# Refining an antibody against a polyketide cyclase

The starting design is an antibody Fv modelled against helices and neighbouring loops of a polyketide cyclase from Bacteroidota.

Target sequence: MQRDVNRLTAQTLIKAPIEMVWELWTNPVHIGKWNNMSEEWHTPVVENDLRAGGKLYLRMETKDGSEGFDYICNYDEIVMYKKIAHTTSDNRKTTITFVETEEGVRLTEAFEPESETPLDVQQEFCQSILNNFKHYAESTV

Starting design: VH: EVQLLESGGGLVQPGGSLRLSCAASGFIFSNYAMSWVRQAPGKGLEWVSAISEEEGETYYADSVKGRFTISRDNSKNTLYLQMNSLRAEDTAVYYCAKPNRISDYWGQGTLVTVSS VL: DIQMTQSPSSLSASVGDRVTITCRASQSNGKSVNWYQQKPGKAPKLLIYAYNKRKSGVPSRFSGSGSGTDFTLTISSLQPEDFATYYCQQNQENGAMTFGQGTKVEIK

Here is the predicted structure of the unmutated complex.
């Protein structure tokens, strides 16, 4: 099962050192480059106050400008090189974990789904972004 | 621009083999699951096989298990379908598909005809 | 496995008509039903995903709806370029794509 009682999961294995994976995951300059659902999207604004009580703000848009939205969450917990937890304004929780293995860093994102979109579609979107991050990180090595 | 270009179709006798290729461009190929979907003349769409992203797991329709093998070469951005022990009912246009809901793209297909 | 039963198998309509195509899934799957359009000699194109979401660039005359296991594609005002075969589709757990048998829409 890819989720607990009320969470969906996406996972990837990134063949890069943990320090690089963490830097690329958390630095706003890098987030703006990899955080895209597909090749038709871009993320023109990223603000990231990476601390408990800090805020992550993302502006995500289609490249042709026809669609866009803001993503806003507050950080609940930061354990450097191991865990990031945050909560959206609609009280949905996400936990991101980083586990070092002999093959690389296993990154897992577990999140509470929103109620309007089918679960498999939400999982597909999250996994697509994670796959893009893996490619970005491994191309940077 | 995303493109998927199938090749390798043709006329083959029953029991024969063909290898289909699908050249992908305009997207990060290794990020996406890929599928083969076929359409017999005058008929509907029938899923054949899928392979997950990366060095993916493979899946097959019962009608082709043991005869067809899907594979991918991420370094060449190419999807393959090895078709062995071909039968007349395998006659169809074979589409290469990238069936991601936000980024769904299909090739124009390659015709496989299995006939004596 | 989930089966998709589509009706009607064909219909004829005039430009400007409202067209409705239905699809029944054999099991509930959380409304993750897609609709494809296929014009003669062309590959299928995704129109609607997640039962009611239009893919970018799809005209607003196309809409999707549904509840339980029953799903509907509606073309609110049929245009000459809309004659095509339409397929409903959903995924199995193993990534298999399951299609309805298709509905051919012909312009009178």
């Amino acid at each position: 099962m890819q989720r607990d009682v009320n969470r969906l999961t996406a996972q990837t294995l990134i063949k890069a050192p943990i320090e690089m994976v963490w830097e690329l995951w958390t630095n706003p300059v890098h987030i703006g480059k990899w955080n895209n659902m597909s090749e038709e999207w871009h993320t023109p604004v990223v603000e990231n106050d990476l601390r408990a009580g800090g805020k992550l703000y993302l502006r995500m848009e289609t490249k042709d400008g026809s669609e866009g939205f803001d993503y806003i969450c507050n950080y609940d917990e930061i354990v450097m090189y191991k865990k990031i937890a945050h909560t959206t304004s609609d009280n949905r929780k996400t936990t991101i974990t980083f586990v070092e293995t002999e093959e690389g860093v296993r990154l897992t994102e577990a999140f509470e789904p929103e109620s309007e979109t089918p679960l498999d579609v939400q999982q597909e979107f999250c996994q697509s972004i994670l796959n893009n991050f893996k490619h970005y990180a491994e191309s940077t090595v | 621009e995303v493109q998927l270009l199938e090749s390798g179709g043709g006329l083959v006798q029953p029991g024969g083999s063909l290898r289909l290729s699908c050249a992908a461009s305009g997207f990060i190929f290794s990020n996406y699951a890929m599928s083969w979907v076929r359409q017999a003349p005058g008929k509907g769409l029938e899923w054949v096989s899928a392979i997950s992203e990366e060095e993916g797991e493979t899946y097959y329709a019962d009608s082709v298990k043991g005869r067809f093998t899907i594979s991918r070469d991420n370094s060449k951005n190419t999807l393959y379908l090895q078709m062995n022990s071909l039968r007349a009912e395998d006659t169809a246009v074979y589409y290469c598909a990238k069936p991601n809901r936000i980024s769904d793209y299909w090739g124009q297909g390659t015709l496989v005809t299995v006939s004596s | 496995d989930i089966q998709m039963t589509q009706s009607p198998s064909s219909l004829s309509a005039s430009v400007g008509d409202r067209v409705t195509i239905t699809c029944r899934a054999s099991q509930s799957n959380g409304k993750s039903v897609n609709w494809y359009q296929q014009k003669p000699g062309k590959a299928p194109k995704l129109l609607i995903y997640a039962y009611n979401k239009r893919k970018s660039g799809v005209p607003s005359r196309f809409s999707g709806s549904g509840s339980g296991t029953d799903f509907t594609l509606t073309i609110s005002s049929l245009q000459p370029e809309d004659f095509a075969t339409y397929y409903c589709q959903q995924n199995q757990e193993n990534g298999a794509m399951t299609f309805g048998q298709g509905t051919k829409v012909e312009i009178k």

The prefixes H: and L: mark the antibody's heavy and light chains, and target residues have no prefix. Numbering is sequential along each chain. All structures and binding effects here come from prediction rather than measurement.

CDR-H3 sits at the centre of the interface, where H:R101 forms salt bridges with D120 and E124, and H:I102 rests against M37, S38 and F125. Nearby, H:Y32, H:K98 and H:S103 converge on E39 in a target loop. The other heavy-chain CDRs reach N131, K134 and H135, while the light chain meets P118, D120 and F125.

## Round 1: H:R101→F

Phenylalanine replaces the arginine that pairs with D120 and E124 and leans on V121. Predicted affinity increases, making this the running best. The ring lies against all three helix residues, and the backbone hydrogen bond to E124 survives. Despite the acids, this surface seems to reward a flat covering group more than salt bridges, which must compete with water.

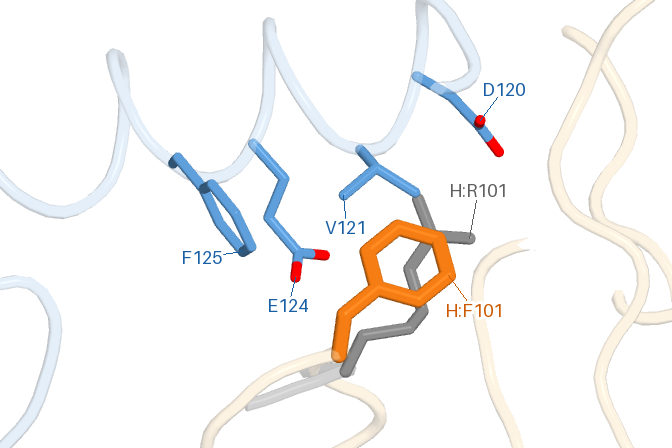
H:R101→F beside D120, V121, E124 and F125, with the old side chain gray, the new one orange and target residues blue. These views use one predicted model apiece and draw its polar contacts as dashes; the text follows the consensus of the predictions, so the two can differ.

## Round 2: H:N100→S

In CDR-H3, the asparagine now hydrogen-bonded to E124 becomes serine. Computed binding goes down. Serine also bonds to E124, but H:S103 loses its bond to E39, suggesting that asparagine helps hold the loop in shape.

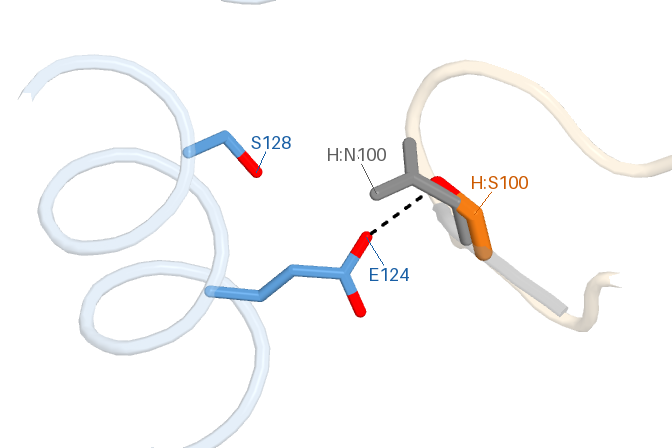
H:N100→S near E124 and S128.

## Round 3: H:N100→D

The same asparagine, partner to E124, becomes aspartate. This variant is far inferior by the score. No reliable pose emerges, so its contacts are unknown, but trading a hydrogen-bond donor for a negative charge beside E124 probably causes repulsion.

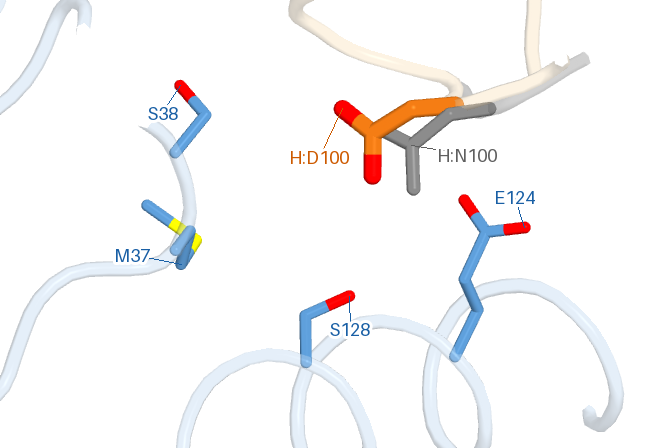
H:N100→D laid onto the earlier design's pose, near M37, S38, E124 and S128.

## Round 4: H:F101→W

Tryptophan replaces the phenylalanine covering D120, V121 and E124. Predicted affinity decreases sharply. The larger ring hydrogen-bonds to E124 and the V121 backbone and reaches F125, but leaves D120. The contacts of H:S103 with E39 and L:Y49 with V121 also disappear, so the bulk may unsettle its neighbours.

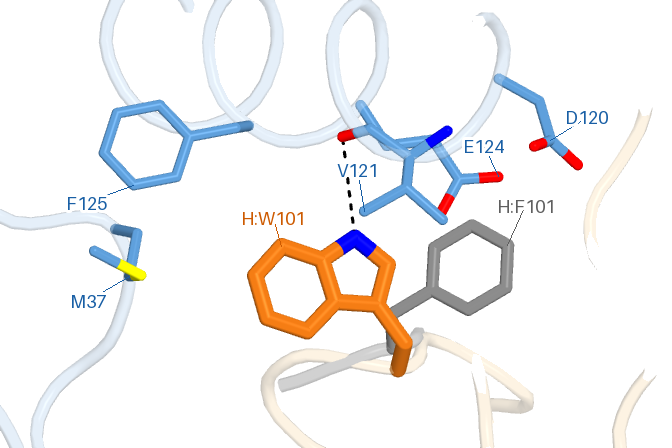
H:F101→W among M37, D120, V121, E124 and F125.

## Round 5: H:F101→K

The ring over D120, V121 and E124 gives way to lysine. The result is inferior by the score. Lysine touches V121 and forms a salt bridge with E124, yet leaves D120 uncovered. A flexible charged chain apparently cannot match the ring's broad face.

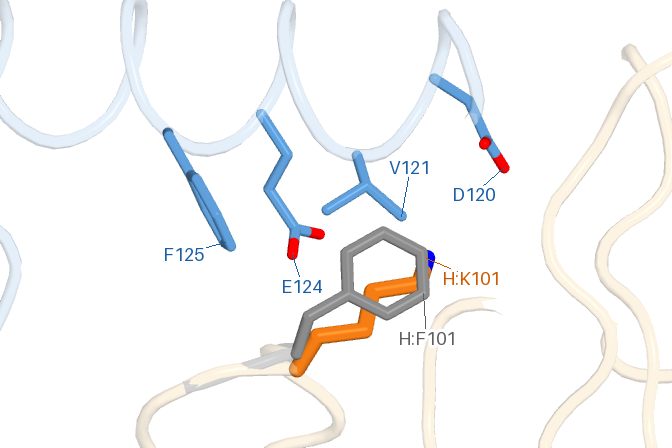
H:F101→K beside D120, V121, E124 and F125.

## Round 6: H:F101→L

Leucine takes phenylalanine's place on the same three helix residues. Computed binding goes down steeply. Leucine keeps V121 and E124 but misses D120, and H:E54 parts from K134. Hydrophobicity alone seems insufficient, although the contacts do not fully explain why the loss is so large.

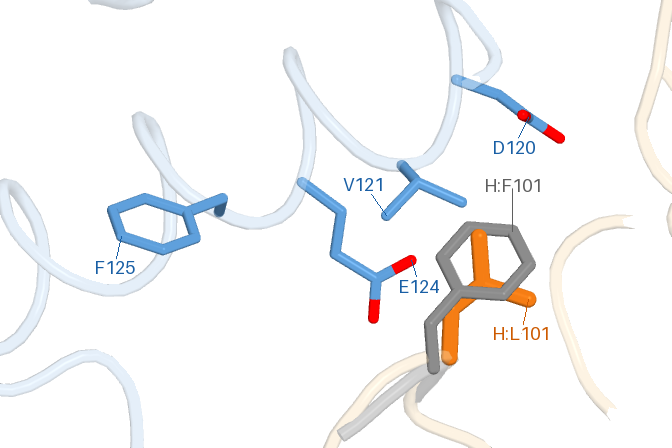
H:F101→L beside D120, V121, E124 and F125.

## Round 7: L:K31→N

In CDR-L1, a lysine resting against D120 becomes asparagine. Predicted affinity decreases. Asparagine only grazes P118, and L:Y51 loses its contact with that proline. Lysine's reach and positive charge probably suit the acidic D120 better.

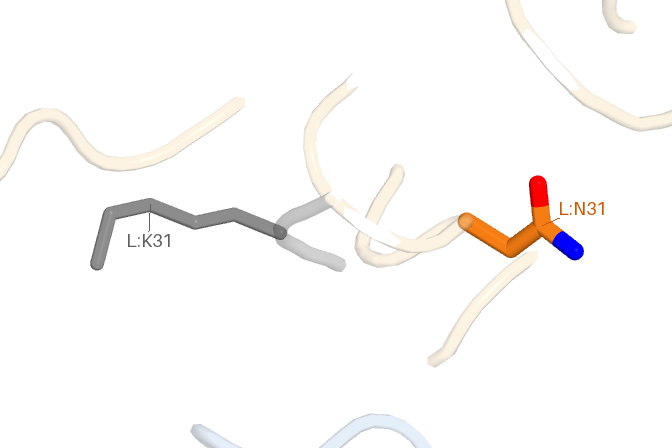
L:K31→N, with the old binder laid onto the new pose and no target residue close enough to draw.

## Round 8: L:S32→G

Glycine replaces a CDR-L1 serine that touches P118 and bonds to D120 through its backbone. By the score, the variant is inferior. The backbone bond remains and L:N91 gains a bond to D120, but this position's contact with P118 is gone. Lost packing and a looser loop are plausible costs.

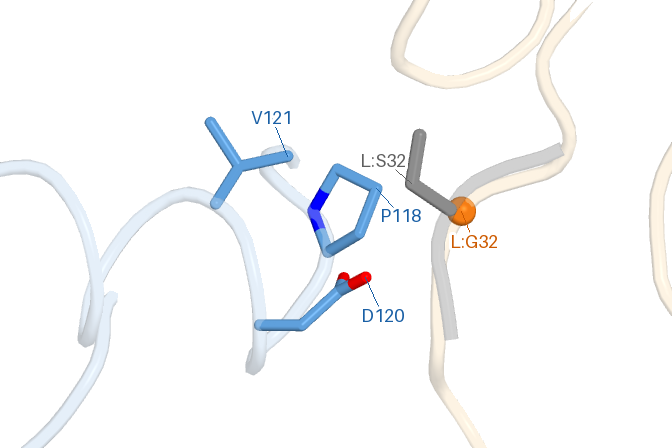
L:S32→G near P118, D120 and V121.

## Round 9: L:Y51→N

The CDR-L2 tyrosine lying against P118 becomes asparagine. Computed binding goes up, and the replacement joins H:F101 in the running best. Asparagine hardly reaches P118, but H:I102 gains contact with M37 and S38, and L:S32 adds a side-chain bond to D120. Removing a bulky ring may let the surrounding loops settle more favorably, even though L:Y49 leaves V121.

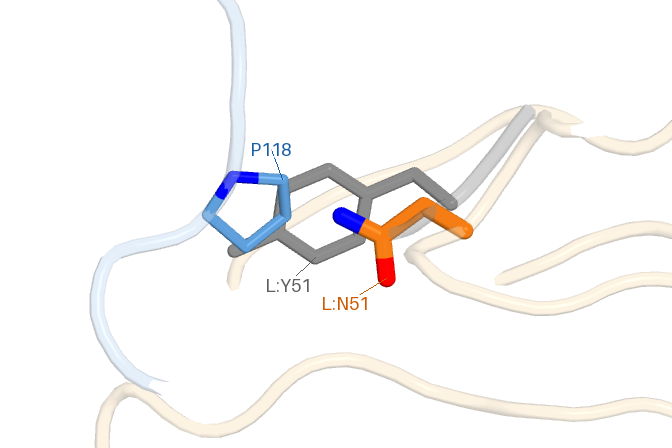
L:Y51→N beside P118.

## Round 10: H:E54→T

Threonine replaces the CDR-H2 glutamate that lies against K134. Predicted affinity is about unchanged, so the running best keeps glutamate. Threonine makes no lasting target contact, which suggests that touching K134 contributes little.

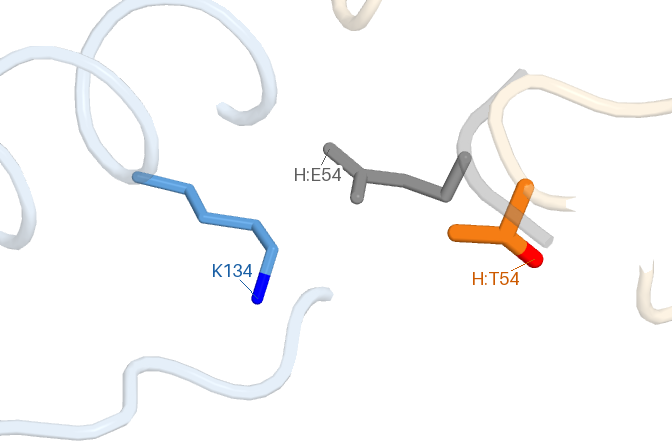
H:E54→T beside K134.

## Round 11: H:S103→G

This CDR-H3 serine, now hydrogen-bonded to E39 and E40, becomes glycine. Computed binding goes down. Glycine holds neither acid, and a new backbone bond from H:I28 to E39 apparently does not make up for the missing hydroxyl.

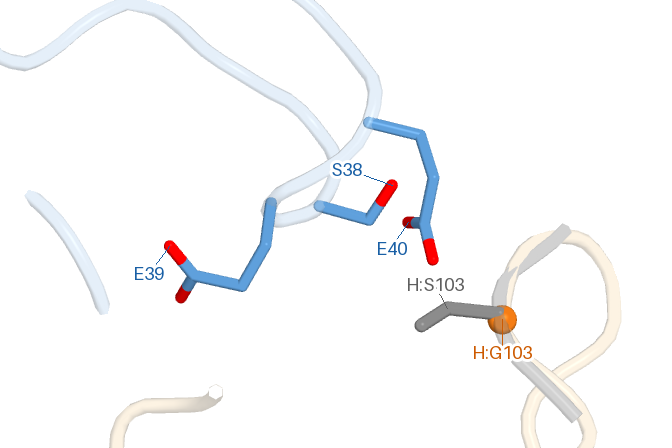
H:S103→G near S38, E39 and E40.

## Round 12: H:F101→R

With L:N51 now present, the original arginine replaces the ring on D120, V121 and E124. Predicted affinity decreases. Both salt bridges return, and H:N100 switches its bond from E124 to S128. As in round 1, aromatic packing appears to be worth more here than charge pairing.

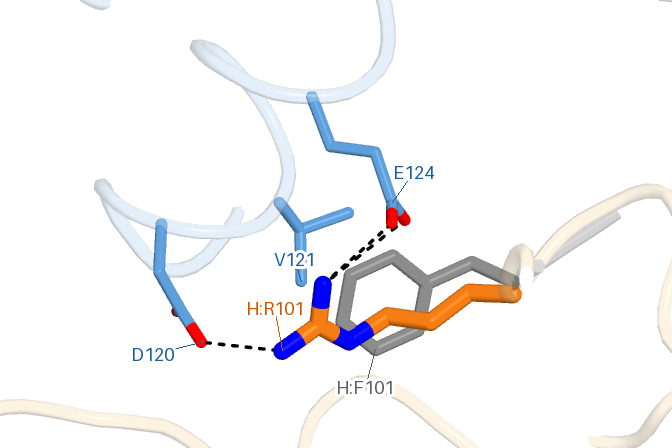
H:F101→R beside D120, V121 and E124.

## Round 13: L:N51→K

Lysine replaces the asparagine that just brushes P118. The design is inferior by the score. Lysine finds no stable partner, H:I102 leaves M37, and L:S32 loses its side-chain bond to D120. This reverses much of the rearrangement in round 9, suggesting that a compact residue suits the position.

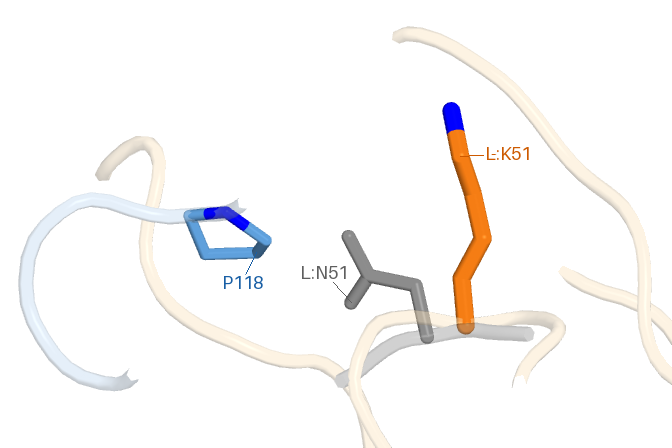
L:N51→K beside P118.

## Round 14: L:S32→N

Asparagine replaces the serine that touches P118 and bonds to D120 through both backbone and hydroxyl. Computed binding goes down markedly. The complex cannot be modelled with confidence, so crowding by the larger amide is only a guess. Together with round 8, this suggests a site sized for serine.

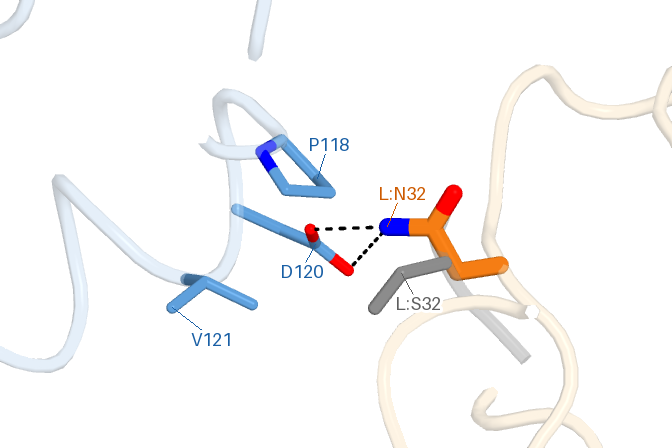
L:S32→N near P118, D120 and V121.

## Round 15: H:I102→F

In CDR-H3, the isoleucine against M37 and S38 becomes phenylalanine. The variant is superior by the score and becomes the running best. The ring keeps M37 and reaches V121, E124 and F125, while the residue's backbone bonds to S38. H:N100 also gains a bond to S128. Phenylalanine probably fills the largely nonpolar space between the target's loop and helix more completely.

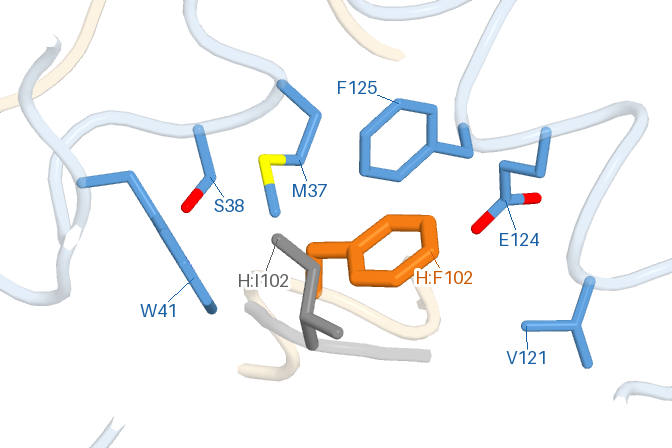
H:I102→F among M37, S38, W41, V121, E124 and F125.

## Round 16: H:F102→K

Lysine replaces the ring spanning M37, V121, E124 and F125. Predicted affinity decreases greatly. Lysine retains M37 and forms a salt bridge with E67, but gives up the helix contacts and the S38 bond. Placing a charge in these greasy surroundings likely costs more than the salt bridge returns.

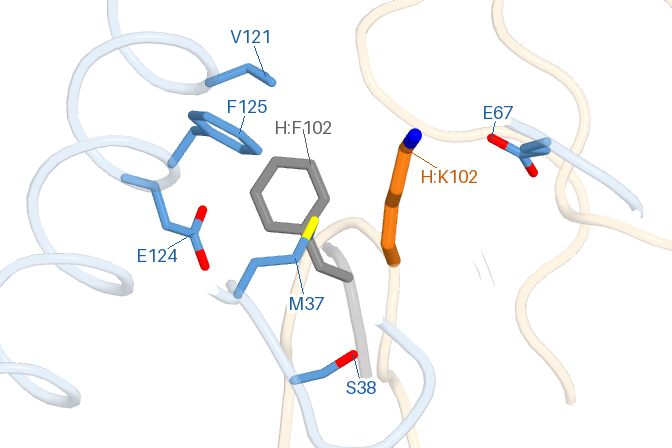
H:F102→K among M37, S38, E67, V121, E124 and F125.

## Round 17: H:G26→N

A CDR-H1 glycine that skims E39 becomes asparagine. Computed binding stays about level, and glycine is retained. Asparagine's contact with E39 is just as faint, probably because the position lies at the rim of the interface.

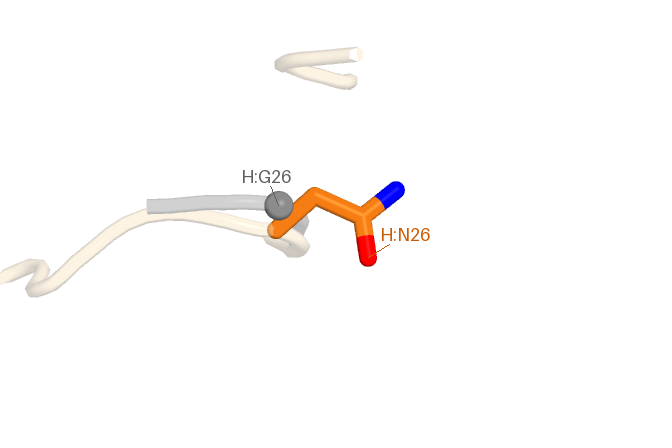
H:G26→N, with no target residue close enough to draw.

## What the predictions favor

The best design overall carries H:R101→F + H:I102→F + L:Y51→N. It is far superior to the start by the score, and its interface is predicted with confidence.

Final design: VH: EVQLLESGGGLVQPGGSLRLSCAASGFIFSNYAMSWVRQAPGKGLEWVSAISEEEGETYYADSVKGRFTISRDNSKNTLYLQMNSLRAEDTAVYYCAKPNFFSDYWGQGTLVTVSS VL: DIQMTQSPSSLSASVGDRVTITCRASQSNGKSVNWYQQKPGKAPKLLIYANNKRKSGVPSRFSGSGSGTDFTLTISSLQPEDFATYYCQQNQENGAMTFGQGTKVEIK

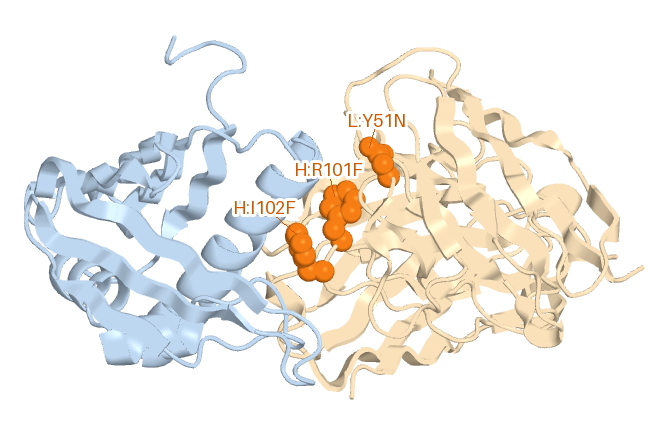
The final complex, with the target pale blue, the binder pale orange and side chains that differ from the start as orange spheres.

The predictions favor two adjacent phenylalanines at the heart of the interface. H:F101 covers D120, V121 and E124, while H:F102 spans the space between M37 and the helix. Positive side chains fare worse at both positions even when they form salt bridges, and neither leucine nor tryptophan can stand in for H:F101.

Around this core, the models prefer compact hydrogen-bond donors facing the target's acids: H:N100 for E124, H:S103 for E39 and L:S32 for D120. They also favor the long L:K31 beside D120 and the small L:N51 near P118, whereas H:G26 and H:E54 seem indifferent to the replacements tried. The changes to avoid around the core are a negative charge at H:N100, glycine in place of either serine, and added bulk at L:S32 or L:N51.